# Shaping a nanobody against ribonuclease P protein component 4

Our target is ribonuclease P protein component 4, a subunit of the enzyme that trims the 5′ ends of precursor tRNAs. The site we're looking at spans helices, loops and strands.

Here is the target: MIHRNQDPKLQQIARERIDILFREAKLNPEYANRYVFLARKIAMKLNVKIPKEYKMRYCHNCYKYFTSKNVSIRTNAKTKAVEYRCKACGHANRYGYAREKV

And here is our starting binder, a nanobody of 124 residues: QVQLVESGGGSVQAGGSLRLSCAASGSSFFFGAVAWFRQAPGKGREGVAVISESTYYGDAVKGRFTISQDNAKNTLYLQMNSLKPEDTAMYYCAAIPLVLSEDDWTRYKLYLYWGQGTQVTVSS

Numbering runs sequentially along each chain, without an antibody scheme, and both chains happen to have an E53. The binder's CDR1 loop meets the target's helices around R23, K26 and Y54, CDR2 reaches target S68, and CDR3 stretches from target M56 across F66, I73 and Y84.

Every structure and outcome here is computed: a prediction, not an assay, decides each comparison. Each mutant is built from, and compared with, the best design so far, which we'll call the reference.

## The binder loops around target E53, M56 and S68

For the mutant with F30Y and L112V, we'd expect weaker binding than the reference's. Binder F30 rests against target E53 and Y54, whereas the tyrosine moves to R23 and K26, and binder P97 loses its backbone hydrogen bond to target R57. The shorter V112 still reaches target M56. Either substitution could be responsible, and we keep neither.

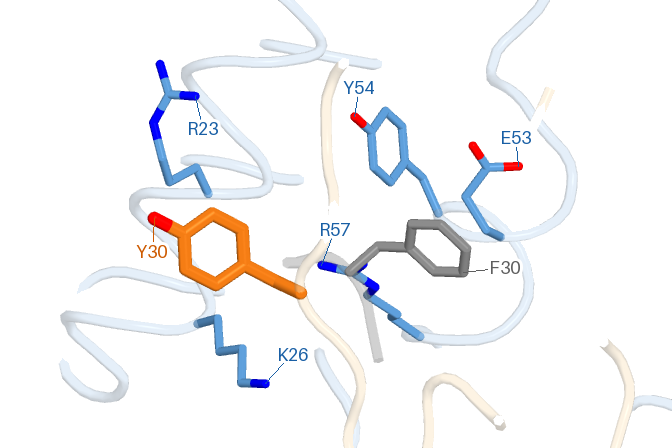
F30Y, with the old side chain in gray, the new one in orange, and target R23, K26, E53, Y54 and R57 in blue. Here and below, any dashes link polar atoms that lie close in one sampled model; the description keeps to bonds found in a majority of the models.

With I96Y, P97L and V99S, predicted affinity drops sharply. In the reference, binder I96 grazes target Y84, P97 sits against target E53 and M56, and V99 lies on target T67 and S68. The mutant cannot be placed reliably. Enlarging two residues while making a third small and polar may spoil the fit of CDR3.

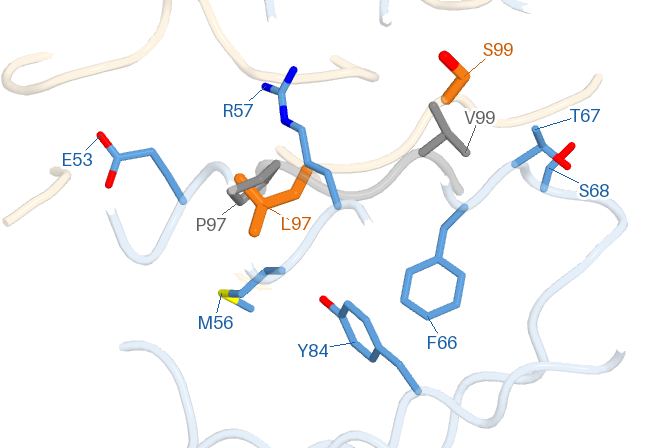
P97L and V99S, with target E53, M56, R57, T67 and S68.

With E53H and Y113K installed, we predict a far inferior binder. Binder E53 had hydrogen bonds to target S68, and binder Y113 to target E53. No dependable pose emerges, so we can only suspect that disturbing both polar attachments at once is too much.

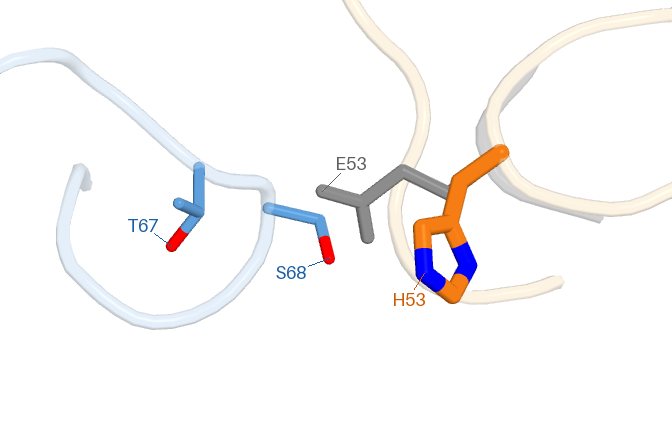
E53H laid onto the reference's pose, beside target T67 and S68.

In the mutant with P97H and L112V, the modelled hold on the target is much weaker. Both original residues lean on target M56, and where their replacements sit is uncertain. Binder position 97 has again received a larger side chain, which suggests there is little room there.

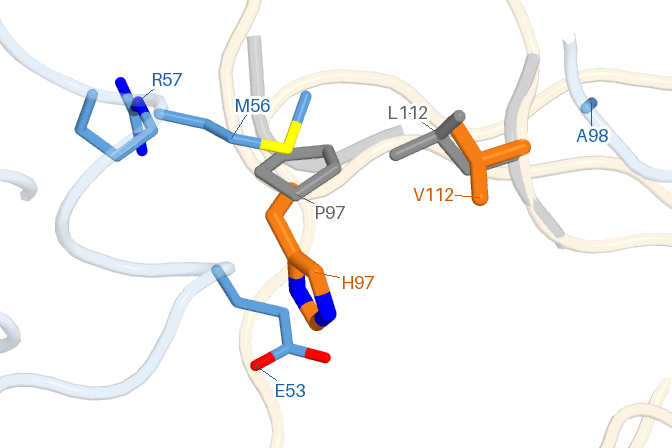
P97H and L112V laid onto the reference's pose, with target E53, M56, R57 and A98.

L98M and L112F are predicted to make the binder more potent at binding. The flexible methionine keeps the leucine's contacts with target F66 and Y84 but lets go of V71 and I73. Binder position 112 moves from target M56 to A98. Elsewhere, binder R107 gains a hydrogen bond to target T75, and binder W114 and G115 reach target K101. The broader CDR3 footprint may explain the gain, and this mutant becomes our reference.

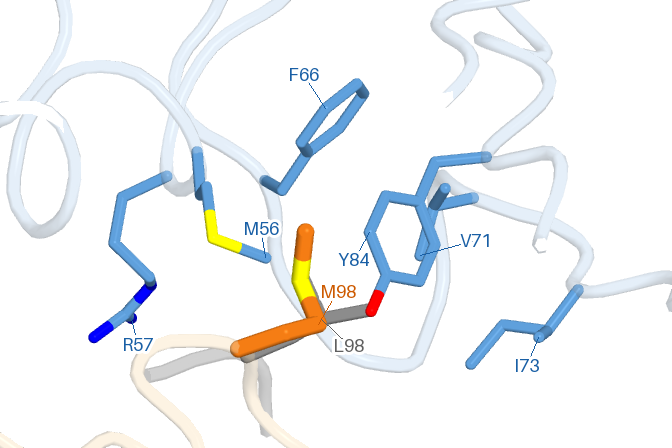
L98M among target F66, V71, I73 and Y84.

## CDR1 on the helices, CDR3 toward the strands

The binder bearing F30T, G32A and K109Y underperforms the reference in the prediction. Binder A32 settles against target R57, and Y109 against target T75 and Y97, where their predecessors made only glancing contact. But T30 scarcely reaches target Y54, while the phenylalanine covered both E53 and Y54. Losing that ring plausibly outweighs the additions.

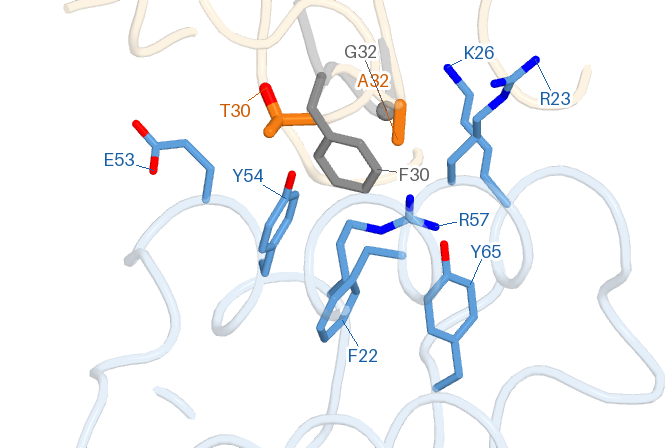
F30T and G32A, with target E53, Y54 and R57.

For F31Y with P97A, we'd expect binding on par with the reference's. Binder position 31 bonds to target K26 through its backbone, which tyrosine does too. Alanine preserves the proline's contacts with target E53, M56 and R57, so compactness may matter more than the proline ring. The reference stays as it is.

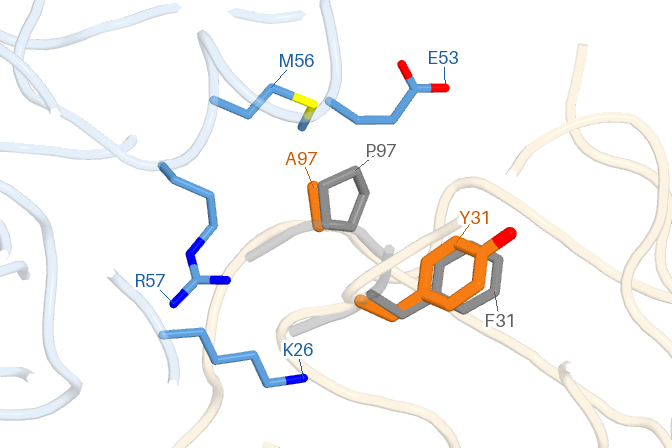
P97A and F31Y, with target K26, E53, M56 and R57.

Predicted affinity for the mutant with M98I and F112L goes down. The branched isoleucine adds target I73 to the methionine's contacts, and binder position 112 trades target A98 for V82 and Y97. The binder also shifts, drawing its F30 away from target E53 and Y54. Even conservative hydrophobic substitutions can apparently reseat a neighbouring loop.

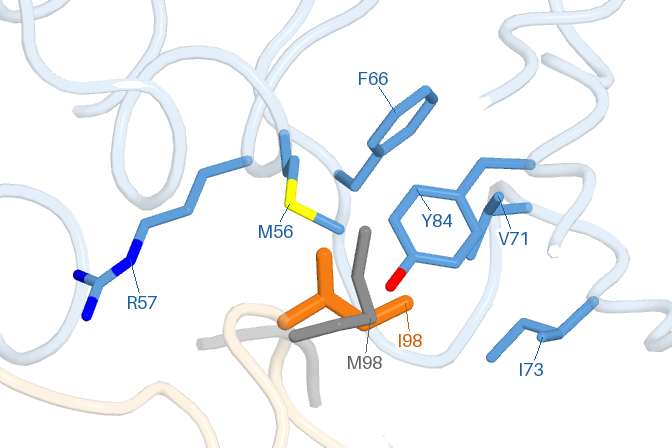
M98I, with target F66, I73 and Y84.

With G32Y and K109R installed, we predict a superior binder. Binder G32 only brushed target R57; the tyrosine lies against target E53 and hydrogen-bonds to it. Binder R109 rests on target Y97, which the lysine hardly reached, and arginine's flat guanidinium group suits an aromatic neighbour. CDR1 rearranges too, with S27 bonding to target E53 and F30 moving to target R23 and K26. We can't divide the credit, and both substitutions go forward.

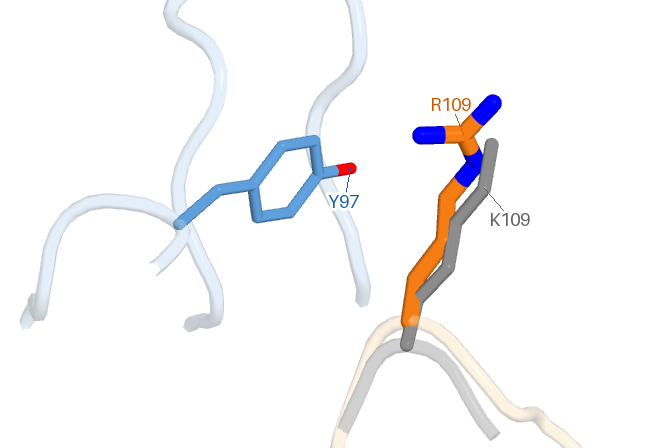
K109R beside target Y97.

In the mutant with F31I and V99R, the computed hold on the target is far weaker. Binder position 31 exchanges target F22 and R23 for E53, keeping Y54. Binder V99 lay on target T67 and S68, but the arginine reaches the backbone of target K26 and brings its positive charge near target R57. Repulsion is a likely cost, and binder R107 also loses its bond to target T75.

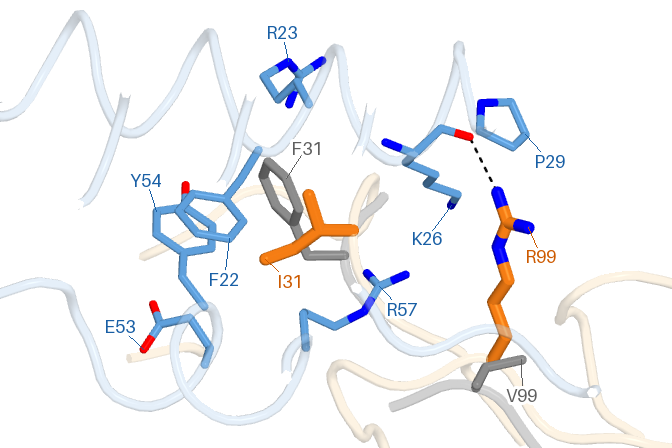
F31I and V99R, with target F22, R23, K26, E53, Y54 and R57.

## The rim and the charged contacts

S28T, Y56K and I96V are predicted to make binding more potent. Binder position 28 goes from no steady contact to skimming target R23, and position 56 has no lasting contact before or after. Binder V96 touches target M56 more lightly than the isoleucine did. These contacts don't explain the gain, but all three substitutions enter the reference.

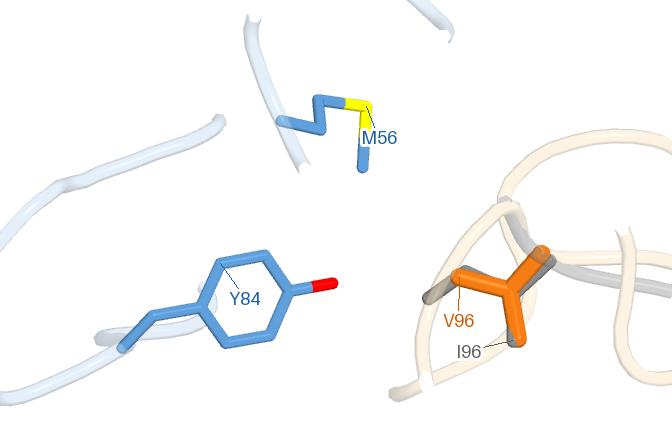
I96V, with target M56 and Y84.

The binder bearing S27D and F30H is predicted to underperform the reference. Binder S27 hydrogen-bonded to target E53, and aspartate instead puts negative charge beside that carboxylate. Binder H30 keeps the backbone bond to target K26 but gives up the phenylalanine's packing against R23, K26 and L27. Repulsion and lost packing may both contribute.

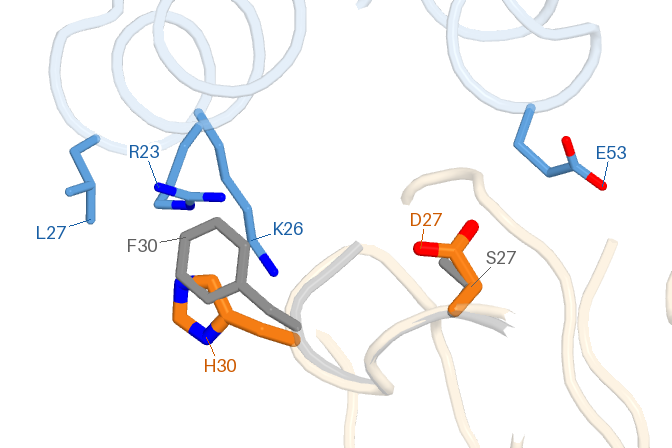
F30H and S27D, with target R23, K26, L27 and E53.

For M98I, E102R and R109K together, we'd expect much weaker binding. In the reference, binder M98 contacts target F66 and Y84, binder E102 has no steady partner, and binder R109 lies on target Y97 while forming a salt bridge with E100. The mutant has no trustworthy placement. Lysine keeps the charge, but it may not replace arginine's shape and reach, and M98I has appeared in a losing mutant before.

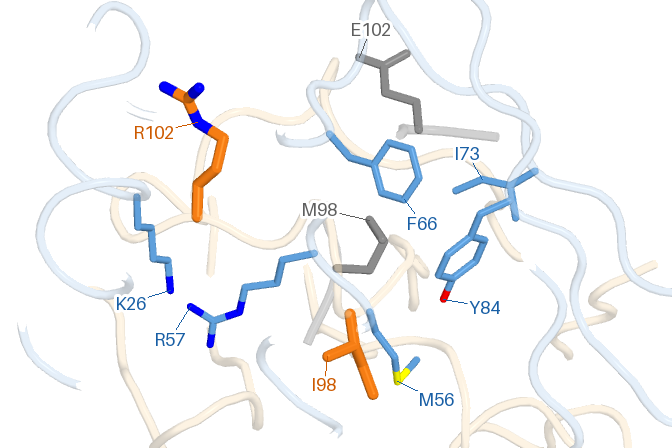
M98I and E102R, with target R57, F66, I73 and Y84.

With Y32K and D104Y, predicted affinity falls steeply. Binder Y32 engaged target E53, while D104 only grazed target I73. You might expect lysine to pair with that glutamate, but no convincing pose results. Target K26 and R57 are nearby and may repel it, although D104Y could also be at fault.

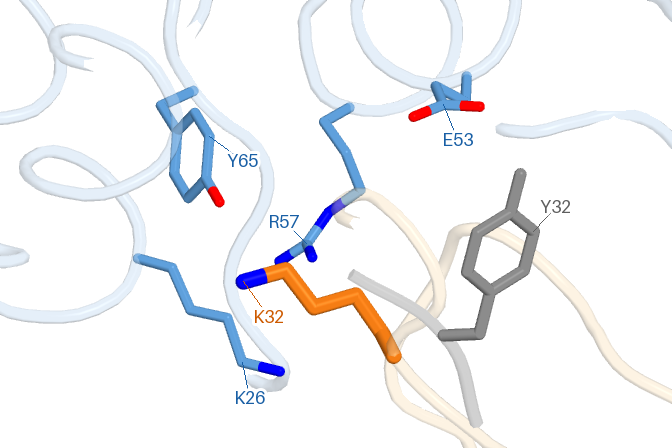
Y32K laid onto the reference's pose, with target K26, E53, R57 and Y65.

With F30D and R107H installed, we predict an inferior binder. The aspartate makes a salt bridge with target R23, at the price of the ring's packing across R23, K26 and L27. The shorter H107 loses the arginine's hydrogen bond to target T75 and finds no stable replacement. The new charge pair seems too little to cover those losses.

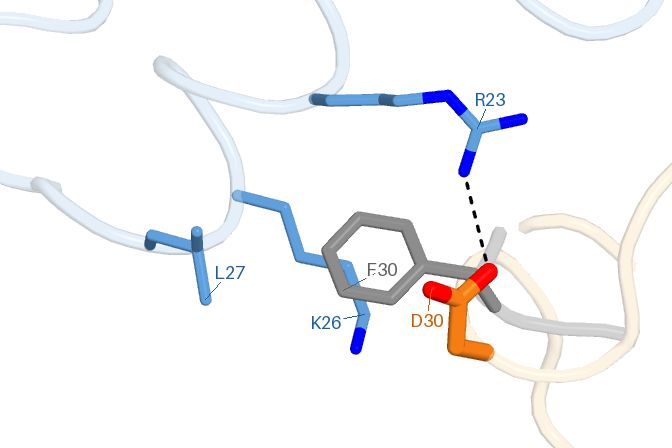
F30D, with target R23, K26 and L27.

## The target's S68 loop and the neighbouring helices

In the mutant with L100P, E102R and W105Y, the modelled hold is essentially unchanged. The original residues had little or no contact. Now binder P100 rests on target T67 and bonds backbone to backbone with S68, while R102 and Y105 touch the target lightly. Binder V99 takes over target F66 and Y84 from M98, and binder E53 loses its bond to target S68. It looks like an even trade, and we keep the reference.

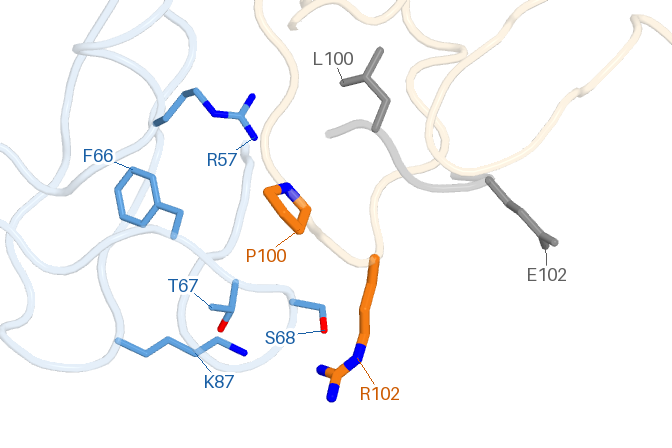
L100P and E102R, with the old binder laid onto the new pose near target F66, T67 and S68.

F30V and Y32R are predicted to leave the binder far less potent at binding. They remove the rings that lay on target R23, K26 and L27 and on target E53, and the mutant's position is unresolved. This fits a preference for aromatic residues here, and again a positive charge at binder position 32 accompanies a large loss.

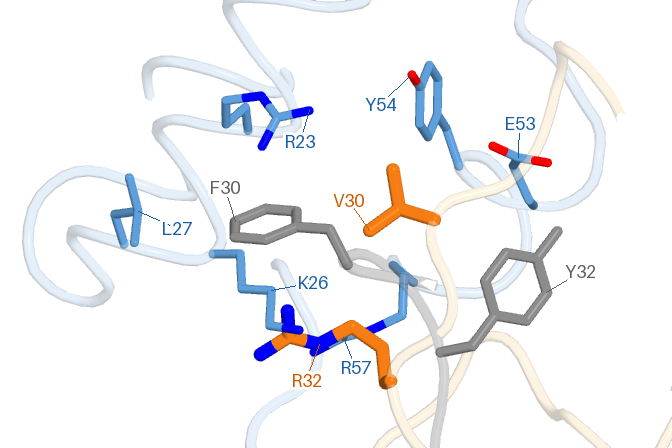
F30V and Y32R laid onto the reference's pose, with target R23, K26, L27, E53 and R57.

The binder bearing F31I and D104N performs about like the reference in the prediction. Binder position 31 moves from target F22, R23 and Y54 to E53, Y54 and R57, and N104 brushes target I73 as the aspartate did. Binder F30 shifts toward target Y54 and binder Y32 loses its hydrogen bond, so CDR1 seems to have more than one workable arrangement. This also points to V99R as the likelier problem in the earlier F31I mutant. We adopt neither substitution.

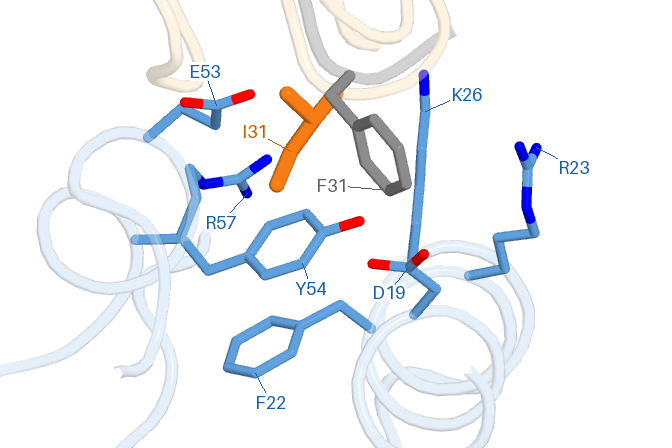
F31I, with target F22, R23, E53, Y54 and R57.

## The whole interface

The best design carries S28T, G32Y, Y56K, I96V, L98M, K109R and L112F, and it is predicted to bind far better than the start, with a confidently modelled interface.

Here is its sequence: QVQLVESGGGSVQAGGSLRLSCAASGSTFFFYAVAWFRQAPGKGREGVAVISESTKYGDAVKGRFTISQDNAKNTLYLQMNSLKPEDTAMYYCAAVPMVLSEDDWTRYRLYFYWGQGTQVTVSS

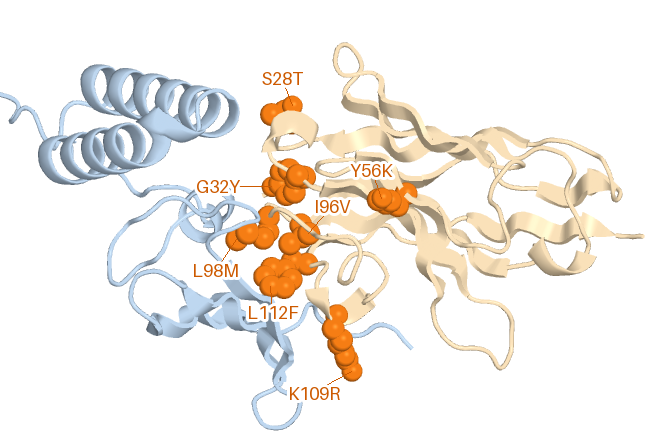
The final complex, with the target in pale blue, the binder in pale orange, and side chains that differ from the start as orange spheres.

So what does this target want? Because substitutions always came in groups, our answers for single positions are inferences. In CDR1, the predictions favor phenylalanine at 30 against target R23, K26 and L27, with tyrosine at 32 and serine at 27 as neutral hydrogen-bond partners for target E53. Binder position 31 accepts phenylalanine, tyrosine or isoleucine. In CDR2, binder E53 bonds to target S68, though other contacts can apparently stand in for that bond.

In CDR3, they favor a compact proline or alanine at 97, methionine at 98 against target F66 and Y84, and valine at 99 along target T67 and S68. Binder L110 covers target I73 and V82, and phenylalanine at 112 ends up against target M56, V82 and Y95. Long arginines complete the interface, with 107 reaching target T75 and 109 reaching target Y97 and E100.

The predictions argue against bulk at binder position 97, positive charge at 32 or 99, negative charge at 27, a smaller residue at 112, and giving up the phenylalanine at 30, even in exchange for a salt bridge.